# Substitutions in a nanobody against an Ivy family lysozyme inhibitor

The target is an Ivy family c-type lysozyme inhibitor from Janthinobacterium.

Target sequence: MRRTLKLIVLLTLGAAATAPAAAKKTLIEKALACATPTACPYFPAMYRGERDFRLAFEAAIGQAGIARPSWVPNGVAAPVEPIRVDGTTQLFTSVCEPHNCGEHRFMLLYDVATKRMSGLYISPVEGGKAKKRYFGDPGPAQRDVLKKDERD

Starting nanobody, numbered sequentially along the chain: QVQLQESGGGLVQAGGSLRLSCAASGNIFLLISMGWYRQAPGKEREFVASIRSTGRTYYADSVKGRFTISRDNAKNTVYLQMNSLKPEDTAVYYCAVELPDYDKPGSAKIYWGQGTQVTVSS

Here is the predicted structure of the unmutated complex.
């Protein structure tokens, strides 16, 4: 019986367990956990740094036939903040055209679990009131959130 | 082009109540928060309470349970209900409105009201 030679397979495992580097928080995780405006990432950083967020935005406006404005993502922007809506937590943010935020803006809700974006697009109309377009199929609760900053 | 109109300050006895209001108007787009700070003579301005565009509220520990902040979204007006007032609540109360900084994308700027005096006598 050759019992003495089965020990050797164990010796190679002592070096295998490197301690994992501490995981860097994503911008999505920072937004979900942010407690103050200075702790929350803003729309430009979120758009550039989170591929799923950017693709969700582009898919939603593309399906709606909205051409991406030149001031996305670097327009005037709000922080990306968690909000309870319709029993779920979603990320709320907005971005607008510099010097024209009353007539040209996006109000946005991003559902992290589904990776889907919904929004309200306000765009200028020559000689008339700005046009309002919901996109991404927001339900009534999402629409109530999206229209909170319609005043002016 | 942001205009803040405060009201509701005055003189009150200890244990009494006051309600402050601040109506914001003008170029108020992408509102981040509305709130109140206060400054007693010889002291630095300190945070009192805020309400974010999401409806989330924050309070300084010294006012928790006594003060309540609320907002009327349709009027862009913030209210501070101050109950169980103490002499140490005596200060000038400033409305504060936080908006994106148009000159520095990804940052915020605070616009201040002129302040309203609250005096609590013992």
């Amino acid at each position: 019986m050759r019992r003495t030679l089965k020990l050797i397979v164990l010796l190679t495992l002592g070096a295998a367990a490197t301690a994992p580097a501490a995981a860097k928080k994503t911008l999505i995780e920072k937004a979900l956990a942010c407690a103050t405006p200075t702790a929350c990432p803003y729309f430009p950083a979120m758009y550039r740094g989170e591929r799923d967020f950017r693709l969700a935005f582009e898919a939603a406006i593309g399906q709606a036939g909205i051409a991406r404005p030149s001031w996305v993502p670097n327009g005037v922007a709000a922080p990306v903040e968690p909000i309870r809506v319709d029993g779920t937590t979603q990320l709320f943010t907005s971005v607008c055209e510099p010097h024209n935020c009353g007539e040209h803006r996006f109000m946005l809700l991003y559902d992290v679990a589904t990776k889907r974006m919904s929004g309200l697009y306000i765009s200028p109309v020559e000689g008339g009131k700005a046009k309002k377009r919901y996109f991404g199929d927001p339900g009534p609760a999402q629409r109530d959130v999206l229209k909170k900053d319609e005043r002016d | 082009q942001v205009q803040l109109q405060e009201s509701g300050g005055g003189l009150v006895q200890a244990g009494g109540s006051l309600r402050l209001s601040c109506a914001a108007s003008g170029n108020i787009f992408l509102l981040i928060s509305m709130g109140w700070y206060r400054q007693a003579p010889g002291k630095e301005r300190e945070f009192v309470a805020s309400i974010r565009s999401t409806g989330r509220t924050y309070y300084a520990d010294s006012v928790k349970g006594r003060f309540t902040i609320s907002r009327d979204n349709a009027k862009n007006t913030v209210y501070l209900q101050m109950n169980s007032l103490k002499p140490e609540d005596t200060a000038v109360y400033y409305c504060a409105v936080e908006l994106p900084d148009y000159d520095k994308p990804g940052s915020a700027k605070i616009y201040w009201g002129q302040g309203t005096q609250v005096t609590v006598s013992s």

All structures and outcomes here come from computational predictions of the binding interface rather than from measurements.

1. If L30N is introduced into the binder, binding is predicted to weaken sharply. In the starting design, Leu30 of CDR1 rests against the target's Val76, Ala77 and the strand segment Ser94, Val95 and Cys96. With asparagine there, no reliable binding pose emerges. The two side chains are similar in size, so the likely problem is a polar amide on a largely nonpolar patch.

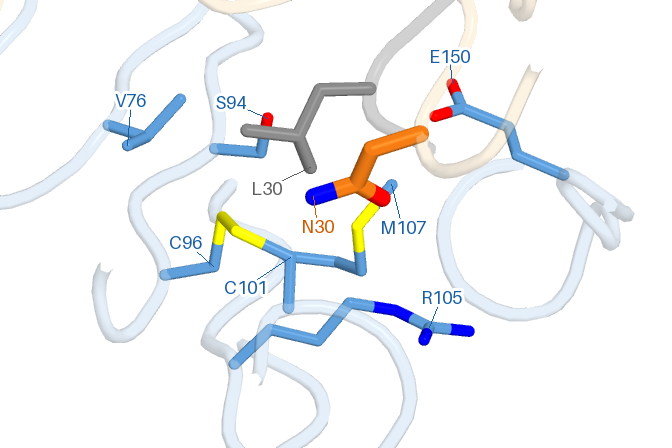
L30N near target Val76, Ser94 and Cys96, with the old side chain in gray, the new one in orange and target residues in blue. In every panel, a dashed line is a polar contact in that particular model; the text follows the consensus of the predictions, so the two can differ.

2. The T54K/Y58W mutant's predicted affinity is far lower than that of the running best, still the starting design. In CDR2, Thr54 touches the target's Glu81 and Ile83, while Tyr58 hydrogen-bonds to the target backbone at Ala35. The mutant cannot be placed with confidence. A long, charged lysine may fit poorly beside Ile83, or tryptophan may forfeit the hydrogen bond.

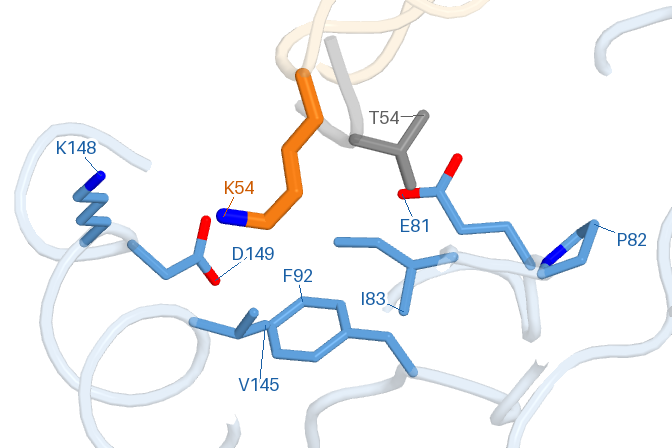
T54K beside target Glu81, Ile83 and Phe92.

3. The G106I mutant is modelled to bind about as tightly as the running best. Gly106 in CDR3 only grazes the target's Tyr42, whereas isoleucine lies against both Tyr42 and Pro44. Elsewhere, packing against target Glu81 passes from binder Thr54 to Arg52. The added nonpolar contact brings no clear benefit, and the substitution is not kept.

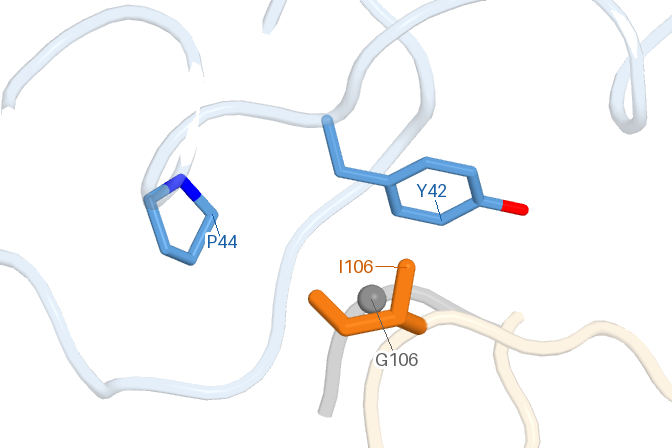
G106I with target Tyr42 and Pro44.

4. L30S is expected to weaken binding greatly. Serine is small and polar, and probably cannot cover the target surface around Val76 and Val95 as leucine does. As with asparagine, the prediction yields no dependable complex, which strengthens the case that binder position 30 needs a hydrophobic side chain.

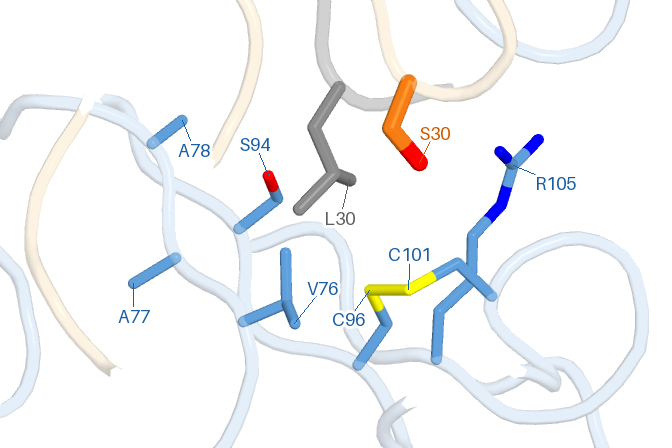
L30S among target Val76, Ala77, Ser94 and Cys96.

5. If G26D is introduced, predicted binding falls steeply. Gly26 in CDR1 has no consistent contact with the target, and the mutant has no trustworthy pose, so contacts do not explain the loss. One possibility is that the loop relies on a backbone shape that glycine adopts more easily than aspartate.

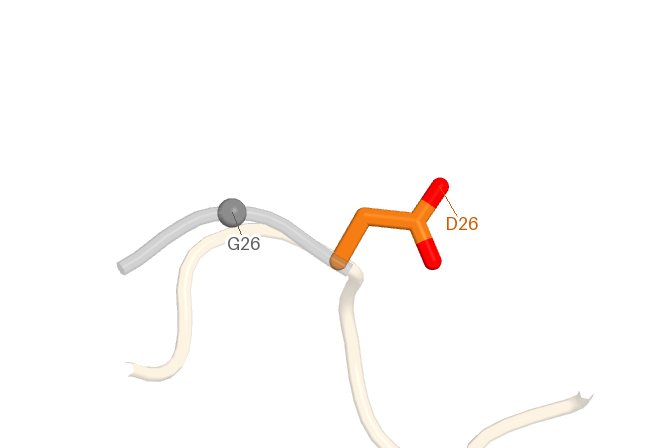
G26D, with no target residue near enough to be drawn.

6. The T54D/E98L mutant's computed affinity is far below that of the running best. Before the change, binder Thr54 meets target Glu81 and Ile83, and Glu98 in CDR3 leans on target Pro37. Afterwards, the binder's placement is uncertain. Aspartate could be repelled by Glu81, although replacing the charged Glu98 with leucine could also be responsible.

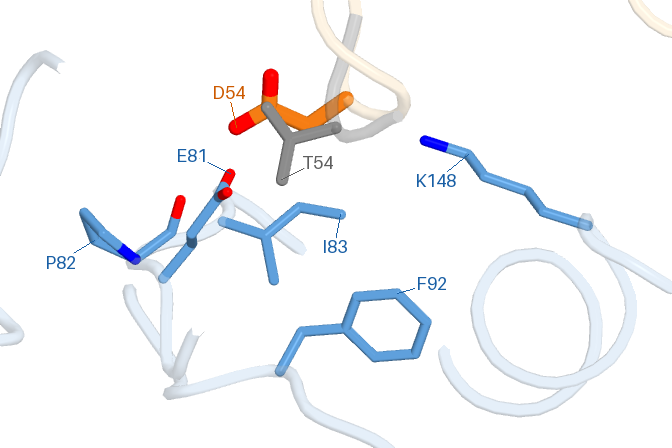
T54D next to target Glu81, Ile83 and Phe92.

7. The modelled complex with the L30W/P100L mutant holds together much less tightly than the running best. The pose shifts, and Trp30 sits against target Cys101 and Arg151, away from the patch that leucine covers. In CDR3, Leu100 retains proline's contacts with target Val76 and Ala77 and adds Ala78. Other contacts form too, but binder Ile32 and Arg52 both lose target Pro37. Tryptophan may be too bulky for the original site, though its effect cannot be separated from that of P100L.

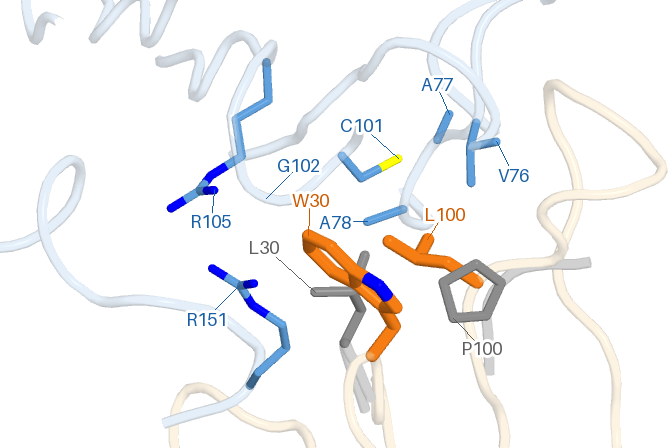
L30W/P100L with target Val76, Ala77, Cys101 and Arg151, the old binder overlaid on the new pose.

8. E98D/P100A is expected to weaken binding substantially. Both substitutions trim CDR3 residues that touch the target, Glu98 at Pro37 and Pro100 at Val76 and Ala77, and no convincing pose results. Shorter reach, or the loss of proline's stiffening effect on the loop, might account for this.

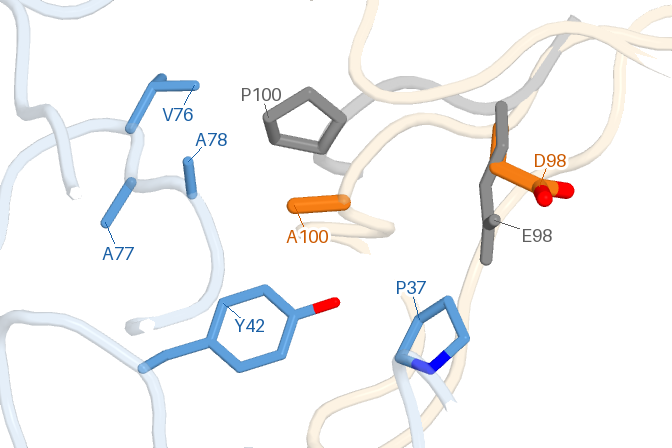
E98D/P100A laid onto the earlier design's pose, near target Pro37, Val76 and Ala77.

9. If T54V/Y58R is introduced, binding is predicted to improve, and this mutant becomes the running best. Val54 keeps threonine's contacts with target Glu81 and Ile83 and also reaches Phe92. Arg58 lies against target Thr36, replacing tyrosine's hydrogen bond to Ala35, and a backbone hydrogen bond links binder Gly26 to target Arg151. Valine is shaped like threonine with a methyl in place of the hydroxyl, which plausibly suits Ile83 and Phe92 better than polar or charged groups do. Since the substitutions arrive together, neither can take sole credit.

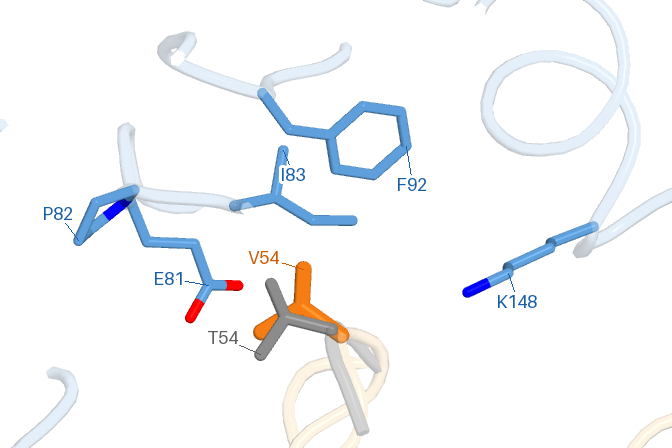
T54V with target Glu81, Ile83 and Phe92.

10. The I28L/E98Y mutant's predicted affinity is much lower than that of the new running best. There, Ile28 in CDR1 contacts target Arg151 and binder Glu98 contacts target Pro37, but the mutant settles into no reliable arrangement. A large aromatic ring at position 98 may crowd the interface, or leucine's different branching may disturb CDR1.

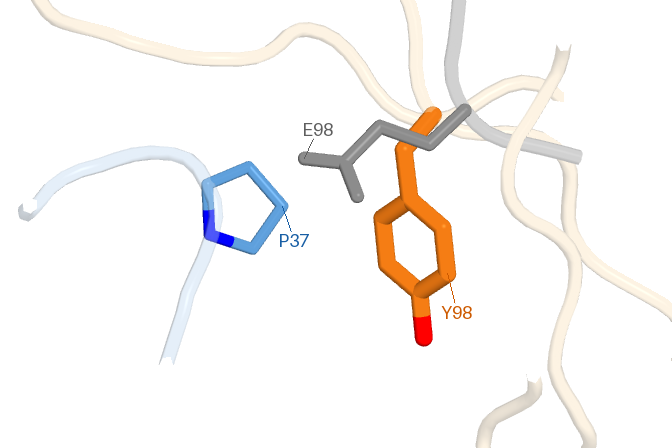
E98Y laid onto the earlier design's pose, beside target Pro37.

11. The complex with the L30M mutant is computed to be tighter than the running best, so L30M is carried forward with T54V/Y58R. Met30 preserves all of leucine's target contacts and adds Ala78. Its flexible, unbranched, nonpolar chain probably follows this surface more closely. Elsewhere, binder Arg52 gains packing against target Glu81, and backbone hydrogen bonds join binder Ser53 to target Lys148 and binder Tyr102 to target His99. These gains apparently outweigh losing the Gly26 hydrogen bond and the contacts of binder Glu98 and Pro100 with target Pro37 and Ala77, respectively.

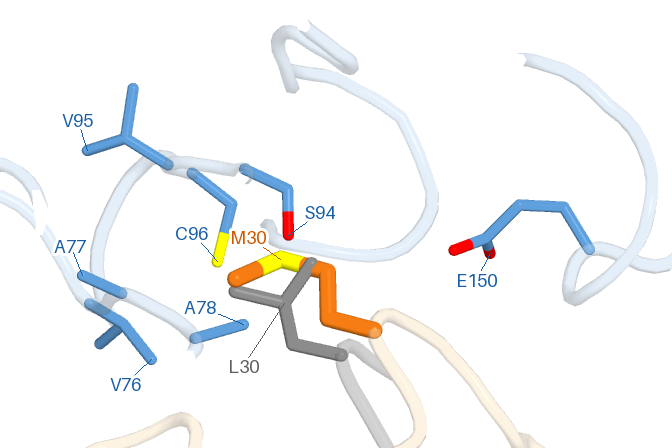
L30M among target Val76, Ala77, Ala78, Ser94, Val95 and Cys96.

12. I32V/Y102F is expected to weaken binding severely. In CDR1, Val32 still touches target Pro37 and Pro79. In CDR3, Phe102 rests on target Val76, Pro98 and His99, giving up tyrosine's contact with Cys101 and its backbone hydrogen bond with His99. Binder Asp103 also loses its hydrogen bond to His99, and Met30 slips off target Val76. Removing the tyrosine hydroxyl cannot directly break a bond between backbones, so the loop probably settles differently, and either substitution could contribute.

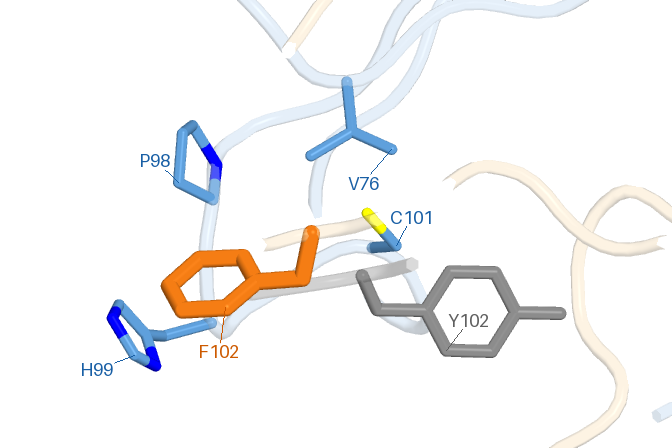
Y102F with target Val76, Pro98, His99 and Cys101.

13. If D103L is introduced, modelled binding becomes far weaker. Asp103 in CDR3 both touches and hydrogen-bonds to target His99, while leucine finds no steady partner. The backbone hydrogen bonds at binder Tyr102 and Ser53 disappear as well, and some added packing does not compensate. This single substitution suggests that aspartate's polar grip on His99 helps hold the surrounding loop in place.

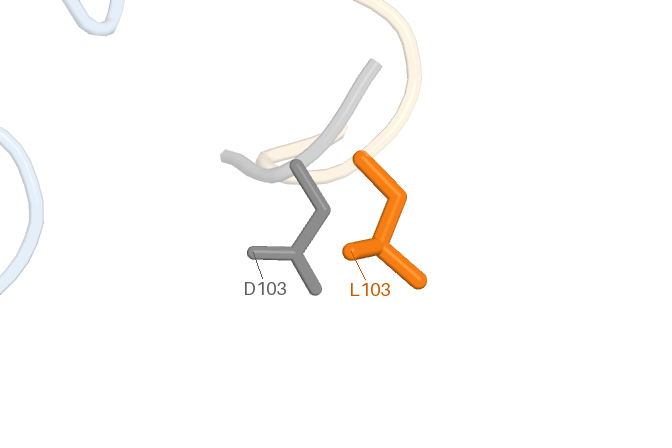
D103L, with the old binder overlaid on the new pose and no target residue close enough to be drawn.

14. The I28L/R52S mutant's predicted affinity is about the same as that of the running best, which is retained. Binder Ile28 only brushes target Asp149 and Glu150, and leucine makes no lasting contact. In CDR2, Ser52 replaces arginine's packing and its salt bridge to target Glu81 with a hydrogen bond to that residue, and binder Arg56 now leans on Glu81 too. This may offset the loss of the Ser53 and Tyr102 backbone hydrogen bonds and of a salt bridge from framework Arg71 to target Asp149. That I28L is tolerated here hints that E98Y is the more harmful change in mutant 10.

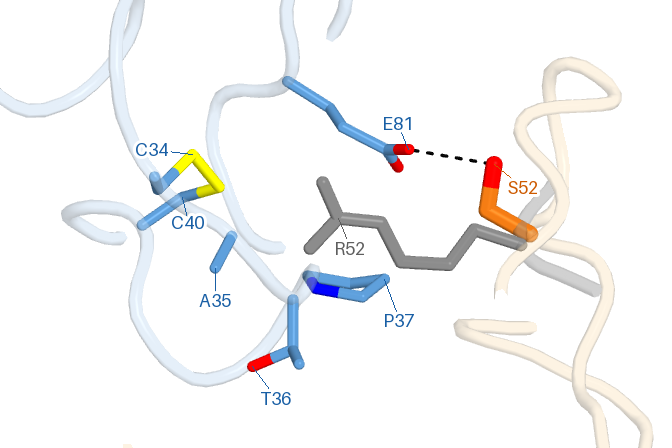
R52S near target Thr36, Pro37 and Glu81.

15. The I32L/S53G mutant is modelled to bind far less tightly than the running best. Binder Ile32 ordinarily sits against target Pro37 and Pro79, and Ser53 in CDR2 has its backbone hydrogen bond with target Lys148. The mutant's pose is too uncertain to interpret. Leucine may fit the prolines less well, or glycine may loosen CDR2.

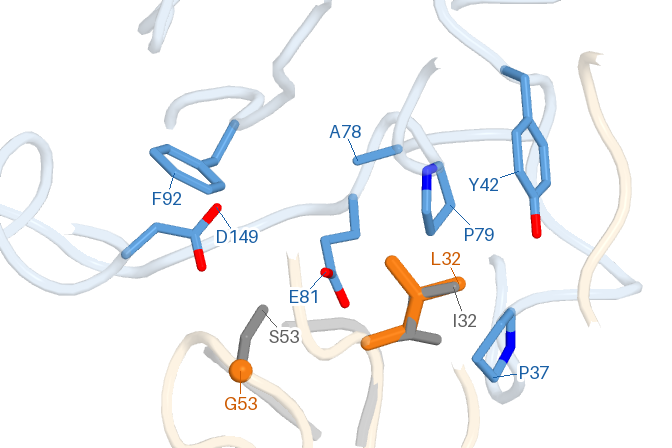
I32L/S53G with target Pro37, Pro79, Glu81 and Phe92.

The best design overall is mutant 11, which carries L30M/T54V/Y58R. It is predicted to bind far better than the starting nanobody, and its interface is modelled with confidence.

Final sequence: QVQLQESGGGLVQAGGSLRLSCAASGNIFMLISMGWYRQAPGKEREFVASIRSVGRTRYADSVKGRFTISRDNAKNTVYLQMNSLKPEDTAVYYCAVELPDYDKPGSAKIYWGQGTQVTVSS

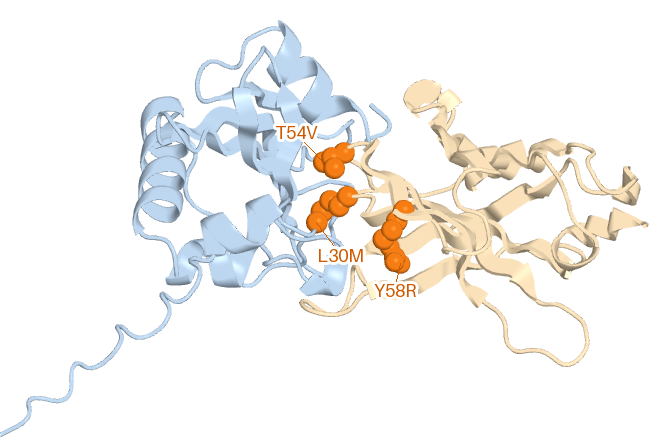
The whole final complex, with the target in pale blue, the binder in pale orange and the L30M/T54V/Y58R side chains as orange spheres.

So what does this target want? The predictions most clearly favor a medium-sized hydrophobic side chain at binder position 30, with methionine the best of those tried, covering target Val76 to Ala78 and Ser94 to Cys96. In CDR2, they favor the pairing of a compact, nonpolar Val54 by target Ile83 and Phe92 with Arg58 by Thr36. Target Glu81 takes a polar partner at binder position 52, though a salt bridge seems dispensable. The predictions also favor keeping Asp103 and Tyr102 hydrogen-bonded to target His99, and Ile32 against target Pro37 and Pro79.

They argue against small polar residues at binder position 30, aspartate at 26 and leucine at 103. Less certainly, because these come only in pairs, they disfavor tryptophan at 30, a charge at 54, and replacing Ile32, Ser53, Glu98, Pro100 or Tyr102.